User: A cysteine in a loop, just after a proline and a leucine, marks this site on a NifU N-terminal domain-containing protein of the NIF iron-sulfur cluster assembly system. What does a nanobody need to fit there?

The target is: MTGYEEVILDHWRHPRNKGRLPSPDASAVEANPLCGDVVRIELAIHDGRVHDVRFEGEGCAISLAAASLLTELVQGKSVAEAAAVTDEALLSALGGVVRTRLSCALLPLRALRKALGATPHPRQ

The starting nanobody is: QLQLVESGGGLVQAGGSLRLSCTASGSSYSIGWFRQGPGKEREFVAVIYWSSGIEYYVDSVKGRFTISRDNAKNTLYLQMNSLKSEDTAVYYCAAKSSSDAKNFYWGKGTRVTVSS

Predicted starting complex, target first:
Amino acid sequence: MTGYEEVILDHWRHPRNKGRLPSPDASAVEANPLCGDVVRIELAIHDGRVHDVRFEGEGCAISLAAASLLTELVQGKSVAEAAAVTDEALLSALGGVVRTRLSCALLPLRALRKALGATPHPRQ
Amino acid sequence: QLQLVESGGGLVQAGGSLRLSCTASGSSYSIGWFRQGPGKEREFVAVIYWSSGIEYYVDSVKGRFTISRDNAKNTLYLQMNSLKSEDTAVYYCAAKSSSDAKNFYWGKGTRVTVSS
């Protein structure tokens, strides 16, 4: 049995930090529309730290599990530490991800980076 | 079985507006719009996700198109404003179940022609 089944199943069945923030300091959405995956990341940033983080999303279990795990990795961290999370760190924490699923697994990290680097995203 | 019925296409002058509708029979799914212009591949336009209500748009339509859904009527809308000739296409409603990982369901399409 590989570690990714335990971690992925746990976070998929018991997502951490799912929901909305009432007044986020930063927010971003990323999607893979043809795969049907979407993740929104919202951040409350106090004194240069991620005071609170929430995600919402739909799609495959890997994408949702990755979002849940990523919120745990960054909660309470400085913005600099959160921005330093690498593709490899997230993939390793999930227990490894096959090449054909990398896009799903990394979708939440794309959303996080966008939220951390963003001016307000244009609403469309 | 999921069935998708589009309506609202037509001829419109550049700068004008149209509202497309898609009525779905059946259960919950993420539902959106694709389009195929003359001689082009089918491209993504907009989607609204069933559970979360998150909306996502291709960059070329942001600020001009608005996707929305009436859950009571099981109907998806695409409000298209500030239309341009490059928006001329057959518009397809498409749905993917939140519980079914693999199947897209497609409507037959509705034609939008934007004249200058």

Model: Every structure and every effect on binding described here is a computational prediction, not a measurement. Each mutant is compared with the template, the best design so far. Numbering runs sequentially along each chain, without an antibody scheme.

User: What does I54Y do to the starting design?

Model: Binder Ile54 rests against the target's strands at Val29, Val38, Arg40 and Glu56. With tyrosine, predicted affinity falls sharply. No reliable binding arrangement emerges, perhaps because the ring is too bulky for that spot. The template is unchanged.

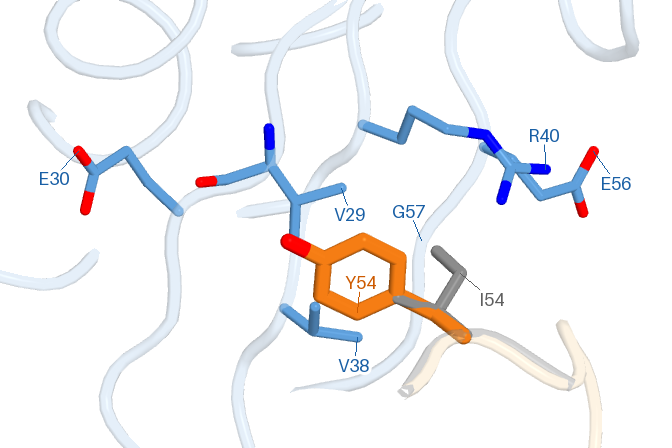
I54Y overlaid on the template's pose near target Val29, Val38, Arg40 and Glu56, with the old side chain gray, the new one orange and target residues blue. Here and below, any dashes link polar atoms that lie close in one sampled model; some don't hold up in repeat predictions, and the text doesn't count them.

User: And E55Q, next door?

Model: Binder Glu55 has no lasting contact with the target. Computed binding stays about level. Glutamine only grazes target Val29, so the charge here seems to matter little, and the mutation is not kept.

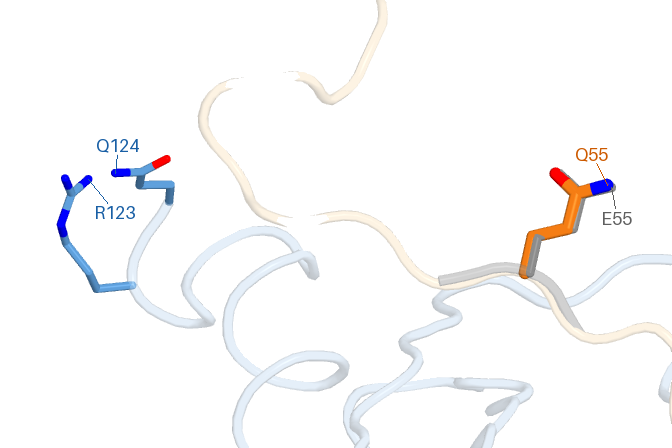
E55Q, shown with target Arg123 and Gln124.

User: What happens with Y56R?

Model: Binder Tyr56 lies against target Val29, Ala31 and Pro33. The modelled interface deteriorates badly, and the mutant cannot be placed with confidence. That nonpolar patch probably suits a flat ring better than a flexible, charged chain. Tyrosine stays.

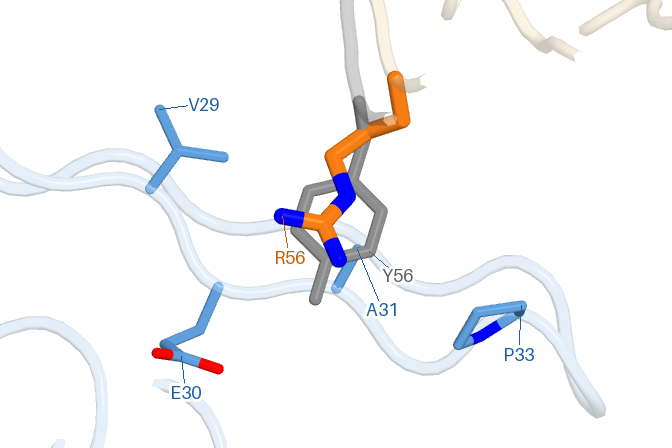
Y56R beside target Val29, Glu30, Ala31 and Pro33.

User: How about S28A?

Model: Ser28, in the binder's first antigen-binding loop, makes no steady contact. Predicted affinity rises sharply, and this mutant becomes the template. Alanine does not engage the target either, but its neighbour, binder Tyr29, now sits against target Gly36 and hydrogen-bonds to the backbones of Gly36 and Gly59. The mutation may favor a loop shape that brings this ring into place.

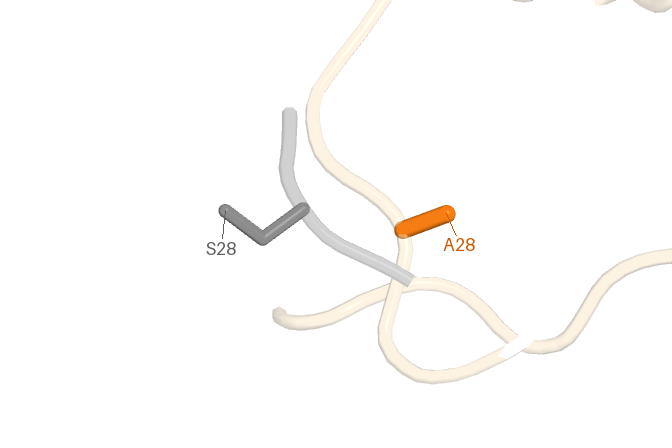
S28A with the old binder overlaid on the new pose, and no target residue near enough to draw.

User: What does S97P do?

Model: Ser97, in the binder's third loop, also lacks a stable target contact. The mutant is predicted to bind better, so S97P joins S28A in the template. Proline adds no contact, and two are lost: binder Tyr49's hydrogen bond to the target's Asp37 backbone, and binder Asp59's salt bridge with target Lys114. The contacts don't explain the gain, though proline may stiffen the loop usefully.

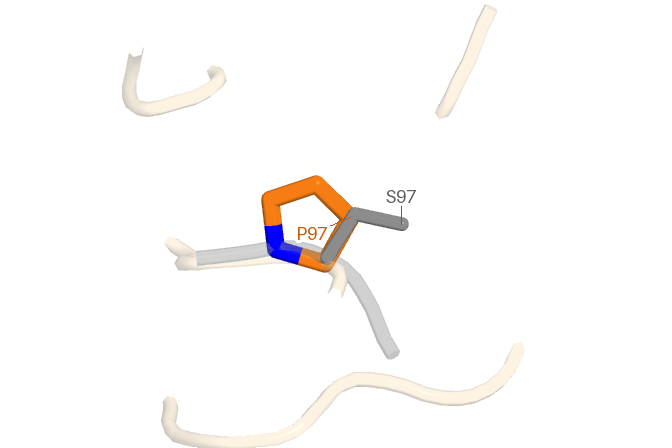
S97P, with no target residue in drawing range.

User: And A101S, in the same loop?

Model: Binder Ala101 has no regular partner on the target. Predicted affinity hardly moves. Serine finds none either, which probably leaves its hydroxyl nothing to contribute. The template keeps alanine.

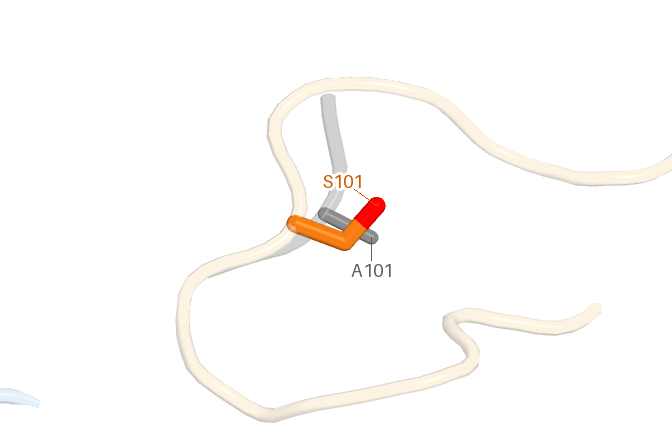
A101S, with no target residue close enough to show.

User: How does Y49R fare?

Model: Binder Tyr49 presses on target Gly36 and Val38. Computed binding goes down steeply, and the mutation is dropped. The complex has no dependable pose, plausibly because glycine and valine offer a surface for a ring but no opposite charge for arginine.

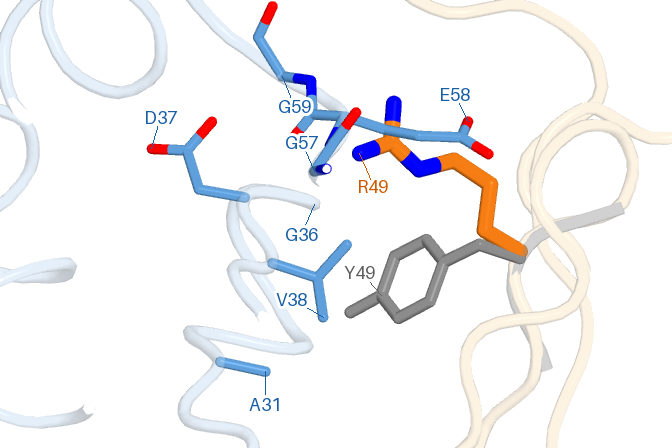
Y49R overlaid on the template's pose near target Gly36, Asp37, Val38 and Glu58.

User: What about I54S?

Model: Binder Ile54 still touches target Val29, Val38, Arg40 and Glu56. Predicted affinity decreases greatly, so isoleucine stays. Serine hydrogen-bonds to target Glu58, and the nanobody shifts. Binder Phe34 gains contact with target Pro33, and binder Phe44 with target Val29 and Ala31, while binder Tyr29 loses its hold on target Gly36 and Glu58. Serine is probably too small and polar to fill the original spot.

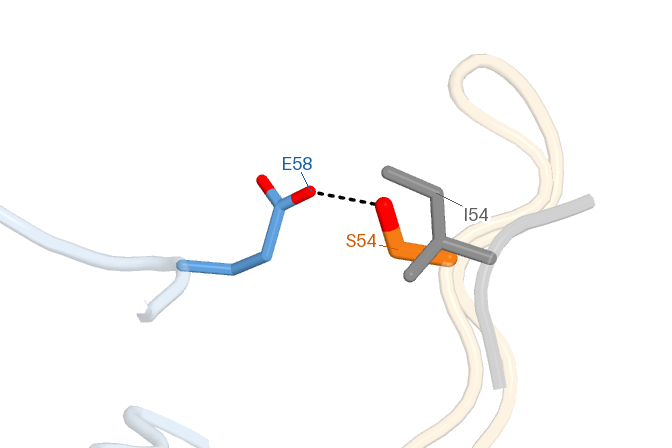
I54S near target Glu58, with the old binder overlaid on the new pose.

User: And I54M?

Model: This replaces the same isoleucine on the target's strands. The mutant is predicted to bind about as well, and is not adopted. Methionine keeps target Val38, Arg40 and Glu56 and trades Val29 for Gly57, suggesting that a flexible hydrophobic chain of similar size can do the same job.

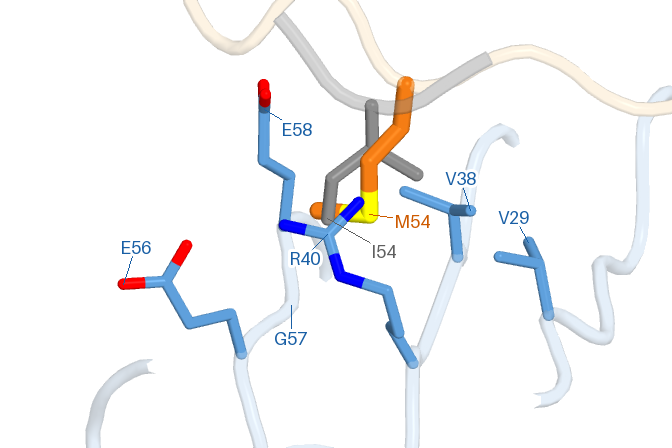
I54M among target Val29, Val38, Arg40, Glu56 and Gly57.

User: What comes of G53H?

Model: Gly53, in the binder's second loop, has no persistent target contact. The modelled interface is essentially unchanged. Histidine makes none either, so there appears to be room here but nothing to grip. The template retains glycine.

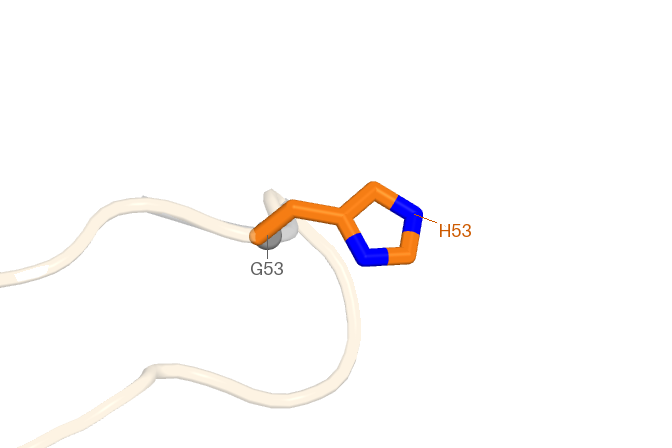
G53H, with no target residue near enough to appear.

User: What does I54D do?

Model: Binder Ile54's partners are the target's two valines, Arg40 and Glu56. Predicted affinity falls a long way, and the mutation is discarded. No trustworthy pose results. Although aspartate could in principle pair with the arginine, burying a negative charge beside valines and a glutamate likely costs more.

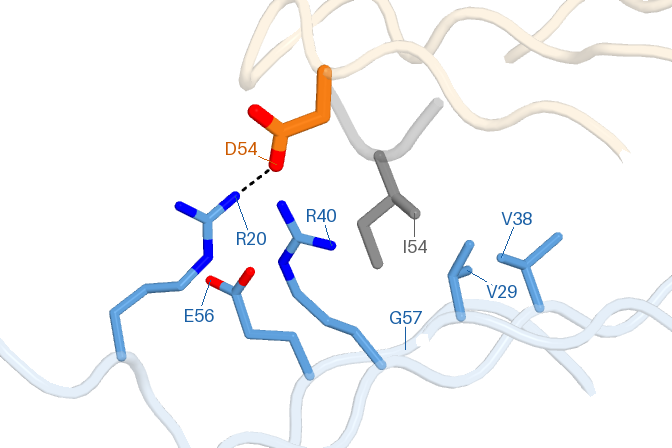
I54D near target Val29, Val38, Arg40 and Glu56.

User: What about I54Y again, now that the template carries S28A and S97P?

Model: Binder Ile54 covers the same four target residues as at the start. This mutant too is predicted to bind far worse, with no convincing placement. The loop mutations apparently make no extra room for the ring, and the template stands.

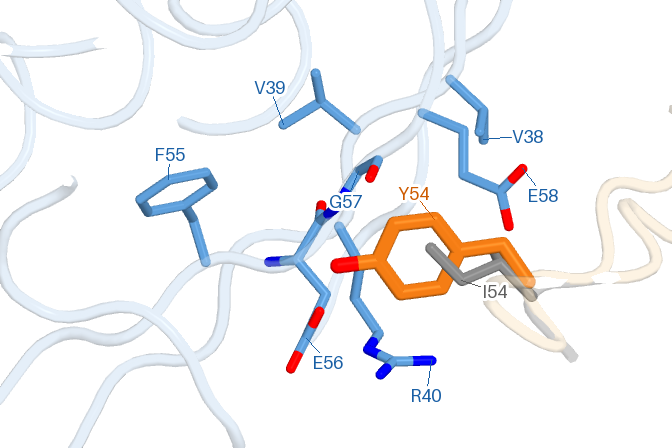
I54Y overlaid on the template's pose beside target Val38, Arg40, Glu56 and Glu58.

User: How does K96L turn out?

Model: Binder Lys96 leans on target Gly36. The modelled interface deteriorates severely, so lysine is retained. Leucine only brushes target Pro33, Cys35 and Gly36. Its shorter, branched chain may fit this loop poorly, though one substitution cannot separate shape from charge.

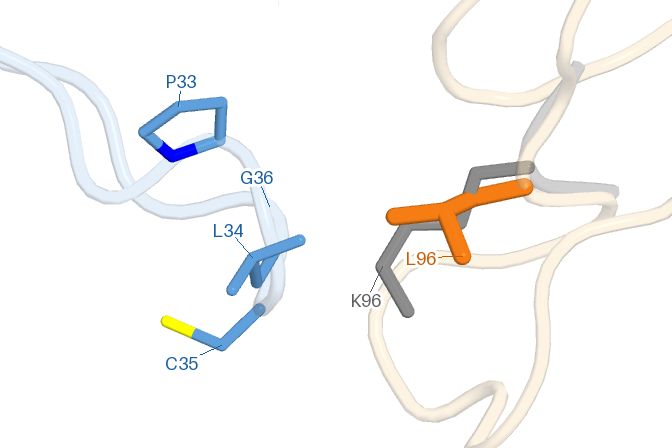
K96L beside target Pro33, Leu34, Cys35 and Gly36.

User: And Y29G?

Model: Binder Tyr29 hydrogen-bonds to the backbones of target Gly36 and Gly59 and lies against Gly36 and Glu58. Computed binding goes down a great deal, and the mutant is set aside. Glycine scarcely reaches target Glu58. Binder Tyr49 gains contact with target Asp37 and Glu58, including a hydrogen bond to the Asp37 backbone, but this apparently cannot replace the lost side chain.

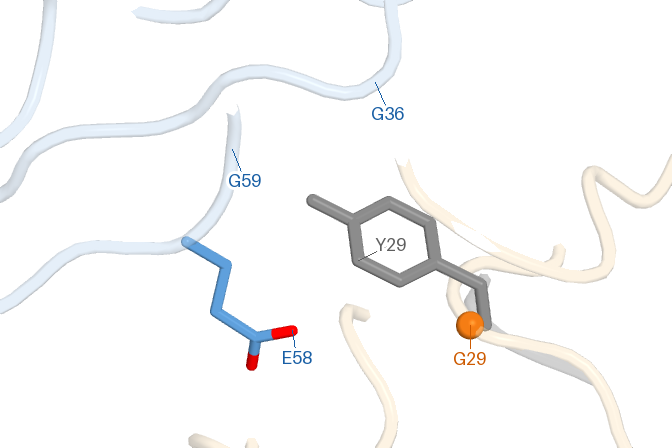
Y29G with target Gly36, Glu58 and Gly59.

User: What about Y29S?

Model: The same tyrosine, bridging the two target glycines, is replaced. Predicted affinity decreases, so tyrosine remains. Serine just skims target Glu58, while binder Tyr49 regains its bond to the target's Asp37 backbone. Serine's hydroxyl is probably on too short a stalk to make the bridge. Glycine's larger penalty may reflect added loop flexibility.

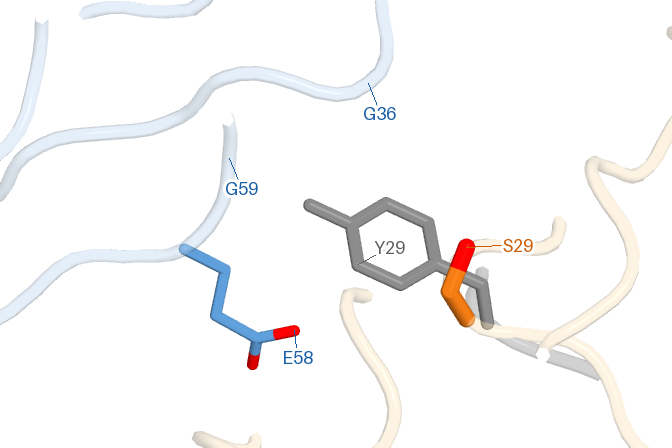
Y29S with target Gly36, Glu58 and Gly59.

User: What happens with S99Y?

Model: Ser99, in the binder's third loop, lightly touches target Cys35. The modelled interface improves, and S99Y enters the template. Tyrosine spreads over target Gly36, Asp37, Gly59 and Cys60 and hydrogen-bonds to Asp37. It likely helps by covering surface beyond serine's reach, where glycines let a ring approach the backbone closely.

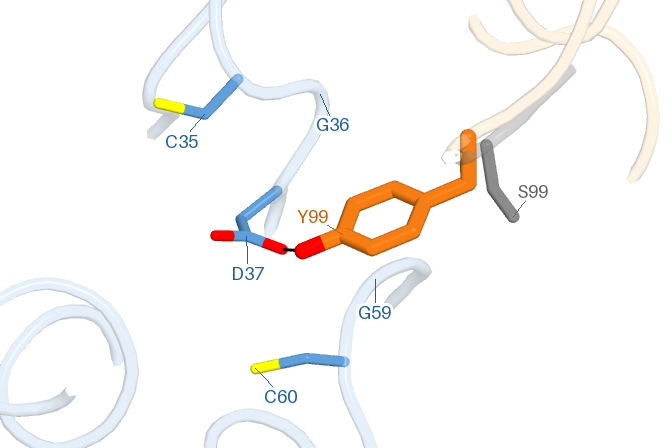
S99Y with target Cys35, Gly36, Asp37, Gly59 and Cys60.

User: And Y99V?

Model: Binder Tyr99 has that broad contact and the bond to target Asp37. With valine, computed binding goes down. Only the contact with target Gly59 survives, suggesting that hydrophobicity without reach or a polar tip is not enough. The template keeps tyrosine.

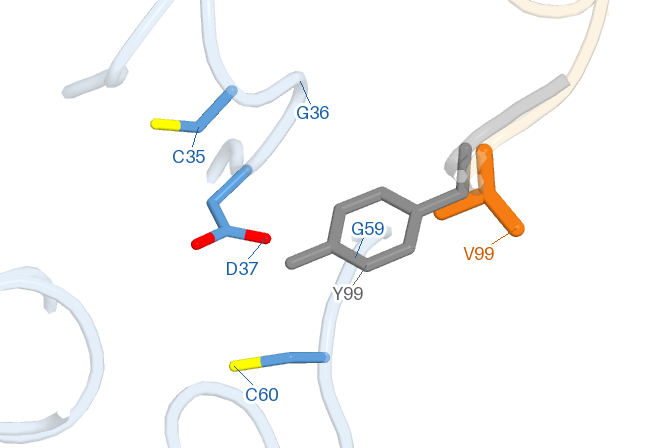
Y99V with target Cys35, Gly36, Asp37, Gly59 and Cys60.

User: How about Y49E?

Model: Binder Tyr49 sits on target Gly36 and Val38. Predicted affinity falls steeply, leaving the template as it is. No pose is well supported. Nearby target Asp37 and Glu58 may repel glutamate, but since arginine also fares badly, losing the uncharged ring is the likelier shared cause.

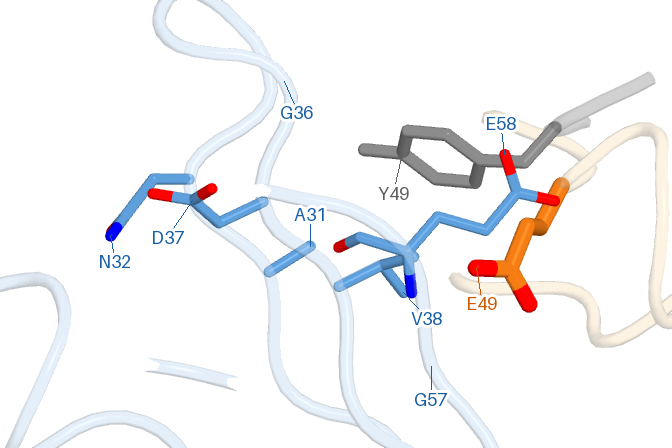
Y49E overlaid on the template's pose near target Gly36, Asp37, Val38 and Glu58.

User: What does S52K do?

Model: Binder Ser52 touches target Glu58 and hydrogen-bonds to it through both backbone and side chain. Predicted affinity holds roughly steady, and the mutation is not carried forward. Lysine keeps the backbone bond and forms a salt bridge with target Glu56, but loses the side-chain bond and approaches the like charge of target Lys18. Binder Ile54 also exchanges target Arg40 for Gly57. The gains and losses probably cancel.

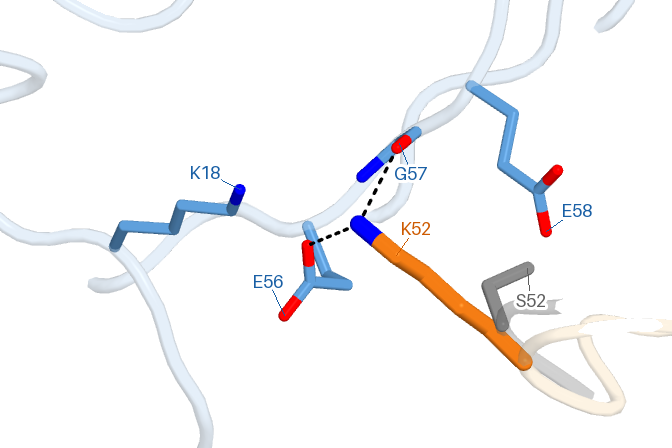
S52K near target Lys18, Glu56, Gly57 and Glu58.

User: Which design comes out best overall?

Model: The one carrying S28A, S97P and S99Y. It is predicted to bind far better than the starting nanobody, and its interface is modelled with confidence.

Its sequence is: QLQLVESGGGLVQAGGSLRLSCTASGSAYSIGWFRQGPGKEREFVAVIYWSSGIEYYVDSVKGRFTISRDNAKNTLYLQMNSLKSEDTAVYYCAAKPSYDAKNFYWGKGTRVTVSS

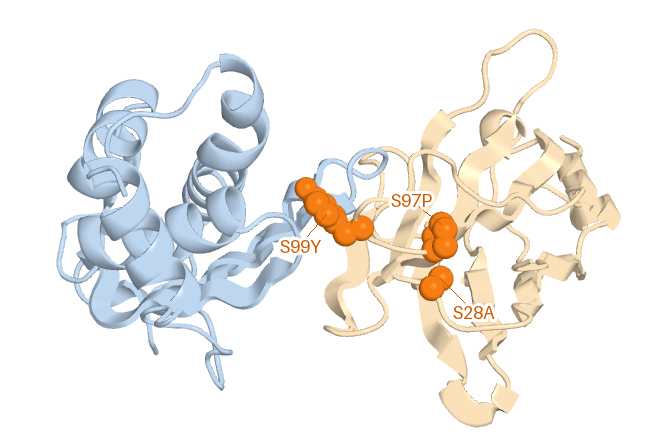
The whole final complex, with the target pale blue, the binder pale orange and the side chains changed by S28A, S97P and S99Y as orange spheres.

User: So what does this target want from a binder?

Model: The predictions favor tyrosines against the target's small residues and exposed backbone. Binder Tyr29 and Tyr99 combine packing with hydrogen bonds around target Gly36, Asp37 and Gly59, while binder Tyr49 and Tyr56 cover the neighbouring nonpolar surface. Binder position 54 needs a medium-sized hydrophobic chain, isoleucine or methionine, and position 96 prefers lysine to leucine. Binder Phe34, Phe44 and Phe104 meet target Pro33 and Leu34, though no mutant tests them.

The predictions also favor alanine at binder position 28 and proline at 97, probably through loop shape. They disfavor shrinking binder Tyr29 or Tyr99, putting either charge at 49 or arginine at 56, and placing tyrosine, serine or aspartate at 54. A new hydrogen bond or salt bridge is not enough to raise predicted affinity here when it costs existing contacts.